Biochemist: The target is a DUF306 domain-containing protein from Flavobacteriales.

Target sequence: MKKLITLWLCIACISVWGQSDESDQLDYGFNGIWNSGNVSLDSLHTCLEVKNGTLASFKMILMLNNGAKVLQFNEAGKCFSDKALEALKTCSEGTQVMFSEVMQVQDNGGRSKVKGKSYIVVQ

Starting minibinder: MEKKYAIYIKFDDKYYKFIATNLEIEDGFLEANVISVEEVDEDEDFDEDYSLFSNFKYIKEIA

A model of the two together, with the target as the first chain:
């Protein structure tokens, strides 16, 4: 204790609070479901639902035919292209739908990545 | 002999290696028949370029 001319160790206890809150404020939903998990496509929405920001782009990955076929779509904005909607309409129960590289528009005009989500089609 | 490809996909900070055939790539779209998928370590040389090719970090013919 008496050698503690320097108490630098306490500086390393600075908590990193508030940082993740701003980067994760944008949220999105797929067909009305806001958390990864099961989704029904009975009434397919043509766009992702978005709150707390503006979605710039996203990637959708479909694992069709019980995983035997993969499709990937790079979409602008929050809405699905006609090609993506056509593919979604053919999804069977058990199809995995993944959203990745989901980019939000920042206030400074830049883009930042939002956490991806994964869904399993049920019905 | 059909050609086989290794396709590396990044999802939610994880990396996946797909072994696939019948690879077709168009602007903004990729389609392939999957033989296998396995999670791989991030120590692969993955580039985070946002182009279609770069979003599949690495595609190489393996057979």

Structural biologist: Every structure and outcome here is a computed prediction, not a measurement.

Biochemist: What does I7Q do to the binder?

Structural biologist: It ranks better and becomes the template, the design that further mutations build on. I7, in the first strand, has no stable target contact, whereas glutamine's amide hydrogen-bonds to target Q72. The binder also shifts, bringing its I9, L30 and F56 against target I61, Q72 and N74, respectively.

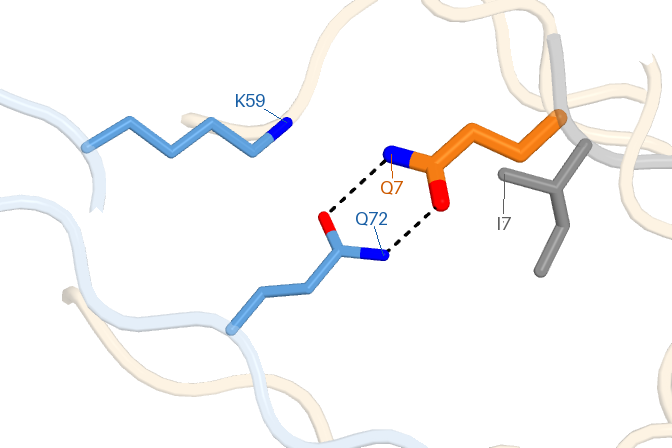
I7Q near target K59 and Q72, with the old binder overlaid on the new pose, the old side chain gray, the new one orange and target residues blue. These views use one predicted model apiece and draw its polar contacts as dashes; some don't hold up in repeat predictions, and the text doesn't count them.

Biochemist: How about D13N+L30T?

Structural biologist: It ranks far worse. Binder loop residue D13 has no regular partner, but L30, in the fourth strand, pairs backbones with target Q72 and rests against it. The mutant cannot be placed reliably, so blaming the loss of leucine's packing is only an inference.

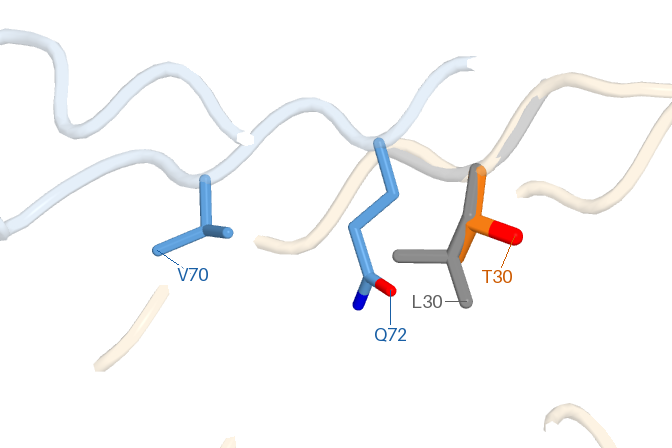
L30T beside target V70 and Q72.

Biochemist: And I9V+A32I+E38K+N55Y?

Structural biologist: The calculation strongly disfavors it and finds no dependable pose. In the template, I9 touches target I61, the backbones of A32 and N55 bond to target V70 and N74, and E38 lacks a lasting contact. Isoleucine at 32 might crowd the paired strands, but no mutation is isolated.

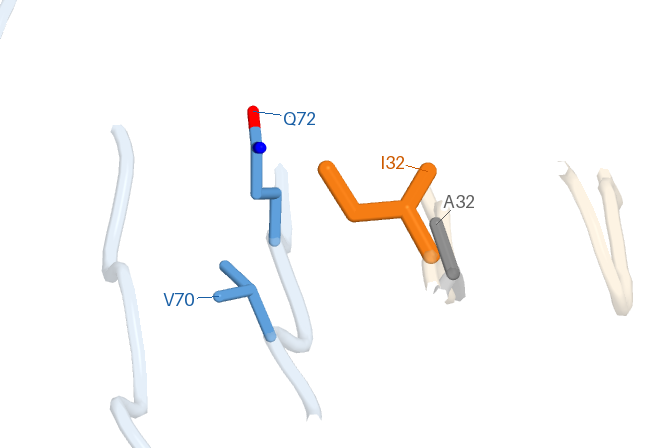
A32I with target V70 and Q72.

Biochemist: What happens with L30F+V37G?

Structural biologist: It is much less likely to bind, by the model, and its placement is uncertain. An aromatic ring may not fit where leucine meets target Q72. Binder V37 only grazes target M63, but a flexible glycine could loosen the fourth strand.

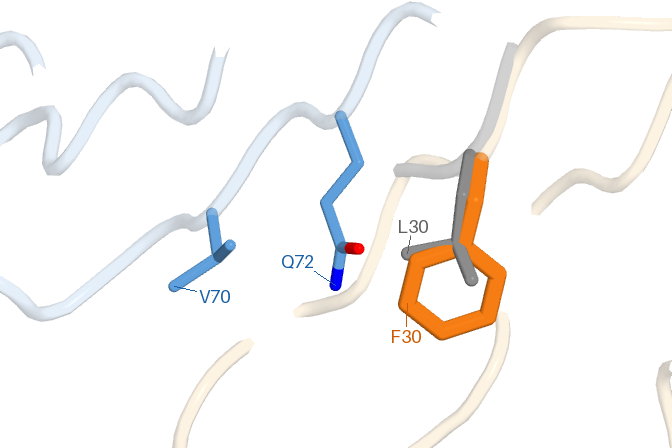
L30F near target V70 and Q72.

Biochemist: What about I9A+Y16L+A32G?

Structural biologist: It underperforms badly in silico, with no convincing arrangement. Alanine may be too short to reach target I61, and glycine may unsettle the backbone paired with target V70. Binder Y16 has no consistent target contact, though it could support the fold.

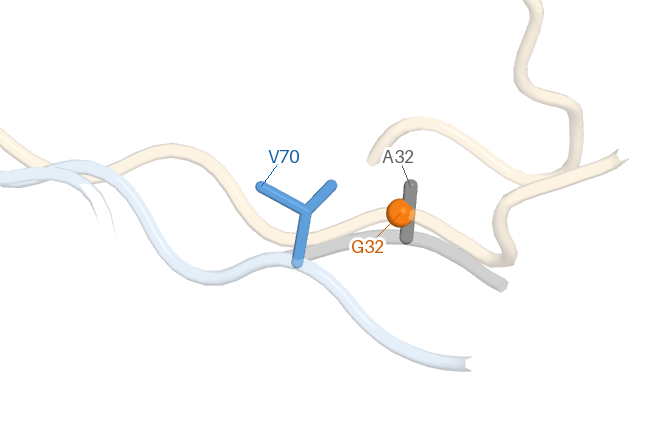
A32G opposite target V70.

Biochemist: And F29D alone?

Structural biologist: That ranks far worse. Binder F29 lies against target L71, F73 and K83, while the mutant has no trustworthy pose. This patch probably needs a nonpolar partner, even with a lysine in it, since burying aspartate's charge is costly.

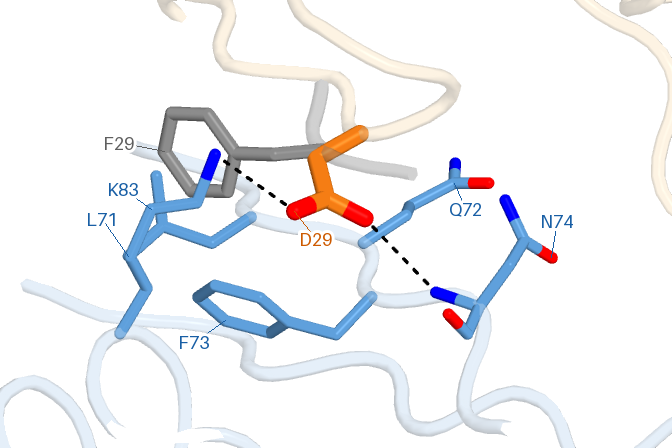
F29D among target L71, F73 and K83.

Biochemist: How does Y8I+K10E+Y16F+G28N fare?

Structural biologist: The calculation favors it, making it the new template. Binder K10 only brushes target S100 and the like-charged K113; E10 forms a salt bridge with that lysine, as binder D13 now does. In a binder loop, N28 keeps glycine's backbone pairing with target N74 and adds hydrogen bonds to N74 and E75. Binder positions 8 and 16 make no stable contact before or after. The new polar links plausibly help, but credit cannot be divided.

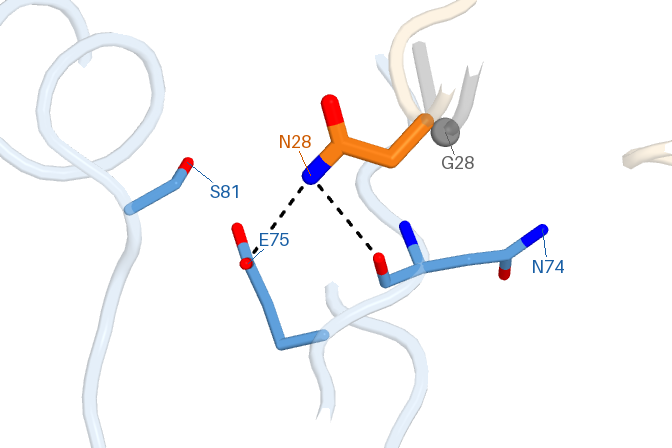
G28N with target N74, E75 and S81.

Biochemist: What of E10D+F18K+A32L+N55Q?

Structural biologist: By the model, it is far less likely to bind, and no reliable pose emerges. Lysine puts a charge where binder F18 meets target M63, and aspartate shortens the reach to target K113. The other mutations alter residues whose backbones bond to target V70 and N74. Any could contribute.

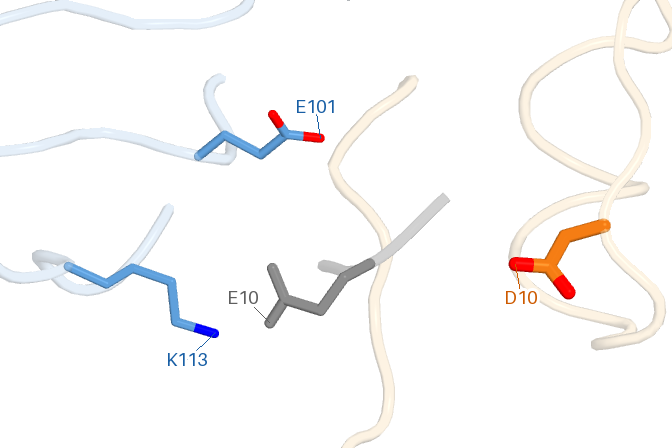
E10D near target E101 and K113, with the mutant overlaid on the template's pose.

Biochemist: And E10F+F29V+F56I?

Structural biologist: It ranks much worse. F10 cannot form the salt bridge to target K113, the smaller V29 keeps target F73 and K83 but loses L71, and I56 gives up the packing against target Q72 and N74. Binder D13 and N55 also lose their links, and a new salt bridge from binder D27 to target K83 apparently cannot compensate.

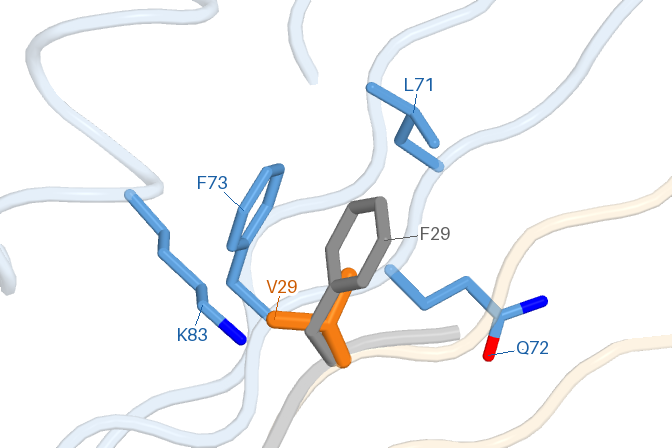
F29V beside target L71, F73 and K83.

Biochemist: What does I9L+F11Y do?

Structural biologist: It outperforms the template in silico and replaces it. L9 reaches target K59 as well as I61, while Y11 keeps the ring against target M98 and G116 through S118, losing F99. The binder shifts: its E10 and D12 now hydrogen-bond to the backbone of target G116, and D12 also to target S36. These gains may outweigh binder D13's lost salt bridge to target K113.

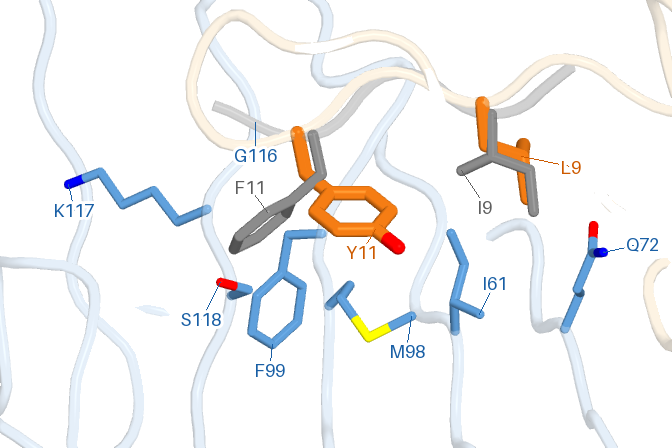
I9L+F11Y near target I61, M98 and K117, with the old binder overlaid on the new pose.

Biochemist: How about D12P+E31L?

Structural biologist: It is heavily disfavored by the calculation. Proline lacks both a backbone NH and a carboxylate, and the loop's hydrogen bonds to target S36, G116 and S118 disappear as the binder moves. L31 still lies against target K69 and L71 but forfeits glutamate's salt bridge to K69. Either loss could matter.

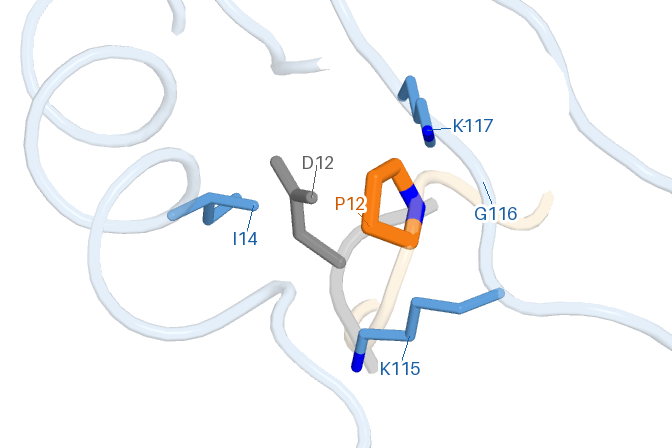
D12P by target K115, G116 and K117, with the old binder overlaid on the new pose.

Biochemist: And N28H+A32V+V34T+F56W?

Structural biologist: This mutant ranks far worse, although the backbone pairing survives. The more polar T34 keeps valine's packing against target V70 but not against M63, A68 or K69. H28 and W56 no longer nestle against target N74, with W56 meeting Q72 instead, while V32 adds packing against target V70. Strand pairing alone seems insufficient.

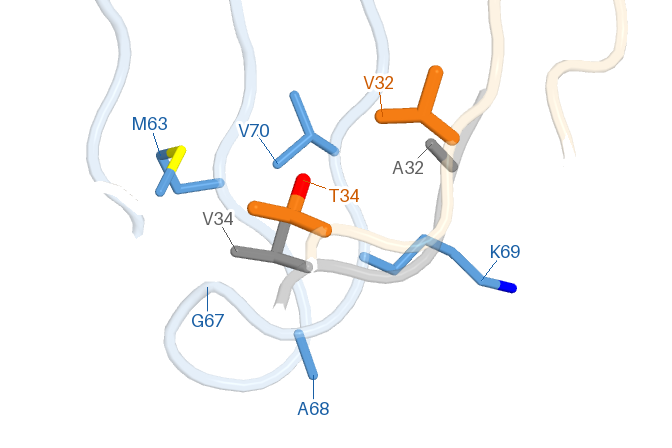
A32V+V34T with target M63, A68, K69 and V70.

Biochemist: What happens with Q7K+A32G+N33D+F46M?

Structural biologist: It underperforms severely in silico and cannot be placed with confidence. The amide that bonds to target Q72 is gone, and glycine again sits opposite target V70. In the template, N33 only skims target A68 and helix residue F46 has no regular target partner, so the first two mutations are likelier, though unproven, causes.

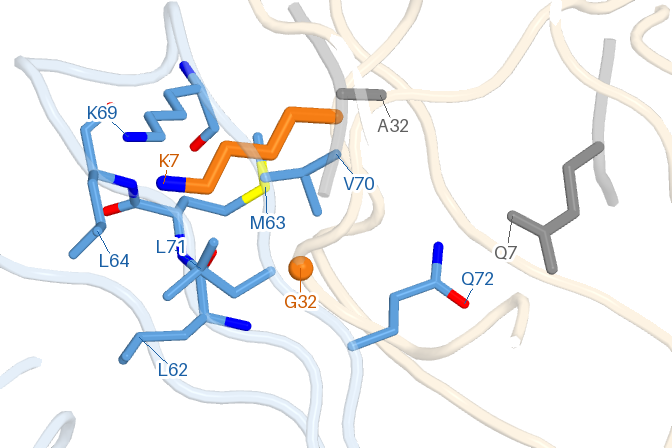
Q7K+A32G near target V70 and Q72, with the mutant overlaid on the template's pose.

Biochemist: What about F46N+F56N?

Structural biologist: It ranks about the same, so the template stays. Binder position 46 still makes no lasting contact. N56 trades the ring's packing against target N74 for hydrogen bonds to K59 and N74, perhaps an even exchange on this polar surface.

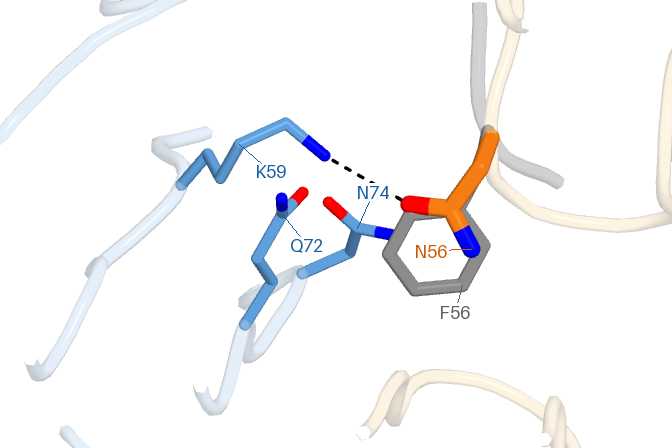
F56N with target K59, Q72 and N74.

Biochemist: And N55G?

Structural biologist: The calculation disfavors it. Binder loop residue N55 hardly reaches target N74, whereas glycine bonds to it through the backbone. However, the binder shifts, its L9 leaving target K59 and I61 for Q72 and its E10 losing target G116. New links from binder Y11 and D13 seemingly do not make up for that.

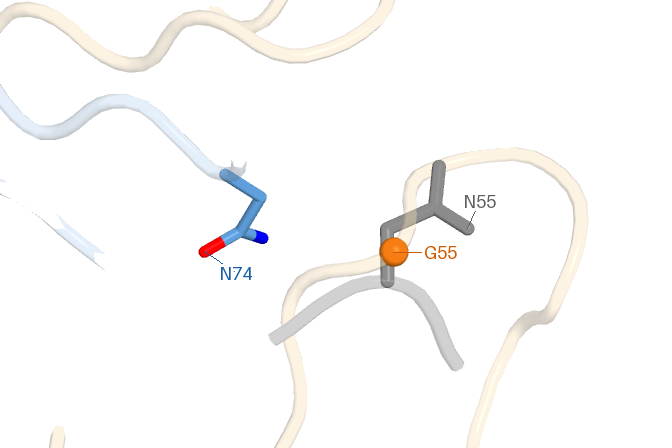
N55G beside target N74.

Biochemist: How does Y11F+L52N+S54E compare?

Structural biologist: It is roughly level in silico and is not kept. Either ring lies against target M98 and G116 through S118, suggesting the hydroxyl is dispensable here. Binder positions 52 and 54 have no stable contact in either form.

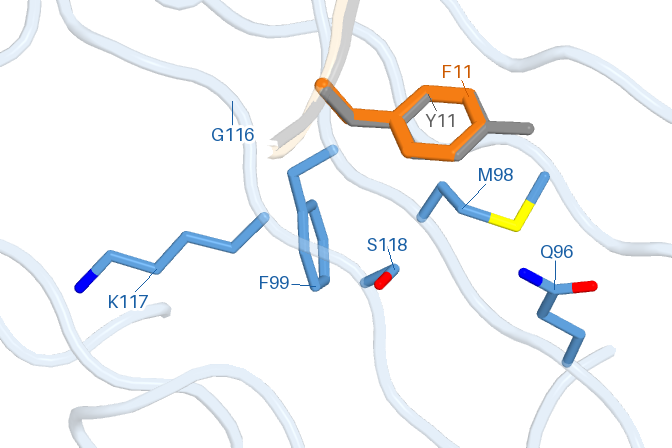
Y11F among target M98, G116, K117 and S118.

Biochemist: What does D13G+F29I+N55G do?

Structural biologist: It is more likely to bind, by the model, and becomes the template. G13 surrenders a salt bridge to target K115, I29 keeps target F73 and K83 but loses L71, and G55 gains a backbone bond to target N74. These contacts do not explain the improvement, especially as N55G alone ranks worse.

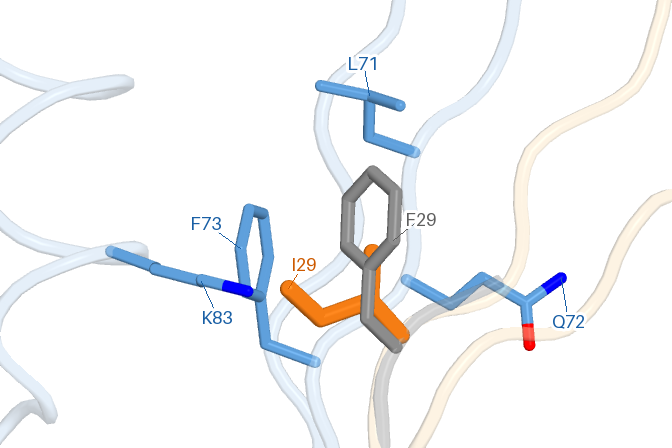
F29I near target L71, F73 and K83.

Biochemist: And Y11F+N22D+S54E?

Structural biologist: It ranks worse. F11 keeps tyrosine's partners, and binder loop positions 22 and 54 make no lasting contact before or after, so the contacts offer no explanation.

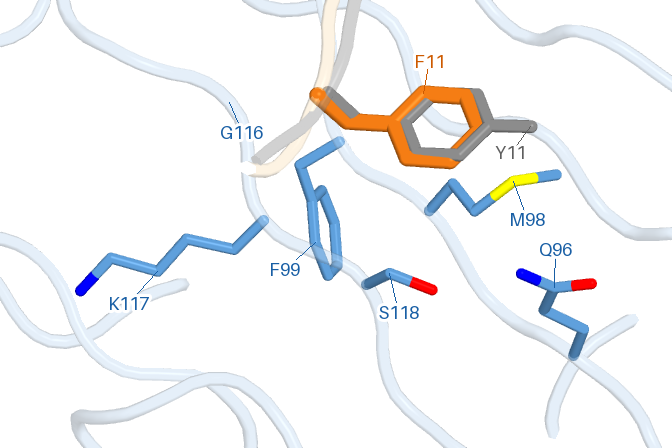
Y11F with target M98 and G116 through S118.

Biochemist: What about Y11F+E26K?

Structural biologist: It underperforms in silico. The ring's contacts persist, and neither side chain at binder position 26 steadily engages the target. Elsewhere, binder D12 loses its bond to target S118, and binder N28 loses its packing against target N74 and its bond to E75, suggesting an indirect effect.

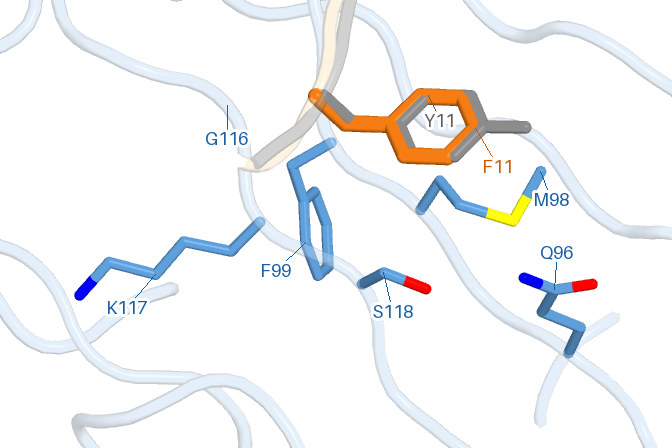
Y11F beside target M98, K117 and S118.

Biochemist: Which design is best overall?

Structural biologist: The template carrying I7Q+Y8I+I9L+K10E+F11Y+D13G+Y16F+G28N+F29I+N55G. It ranks far better than the start, with a confidently predicted interface.

Final sequence: MEKKYAQILEYDGKYFKFIATNLEIEDNILEANVISVEEVDEDEDFDEDYSLFSGFKYIKEIA

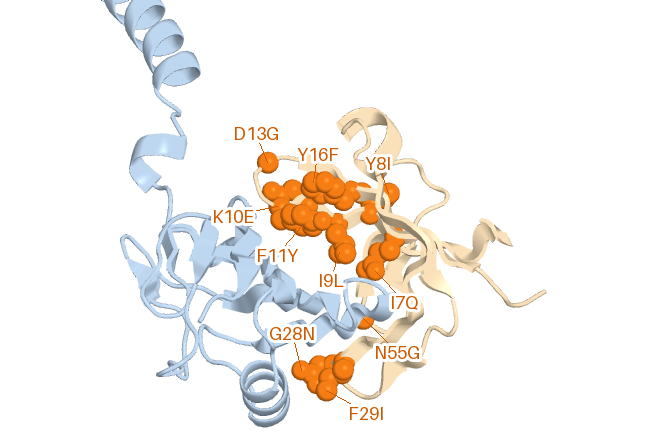
The final complex, with the target pale blue, the binder pale orange and side chains that differ from the start as orange spheres.

Biochemist: What does this target want from a binder?

Structural biologist: The predictions favor backbone pairing from binder positions 28, 30, 32 and 34 to target N74, Q72, V70 and A68, supported by asparagine at 28, leucine at 30, alanine at 32 and valine at 34. Between them, they favor a sizeable nonpolar residue at 29 for target F73 and K83, and glutamate at 31 for target K69.

Along the binder's first strand and loop, they favor glutamine at 7 for target Q72, leucine at 9 for target I61, an aromatic ring at 11 for target M98, and acidic residues at 10 and 12 that hydrogen-bond around target G116. Binder F18 covers target M63, while position 56 appears to accept phenylalanine or asparagine.

The clearest thing to avoid is aspartate at 29. Proline at 12 and the replacements tried at 30, 32 and 34 are also suspect, though they appear only alongside other mutations.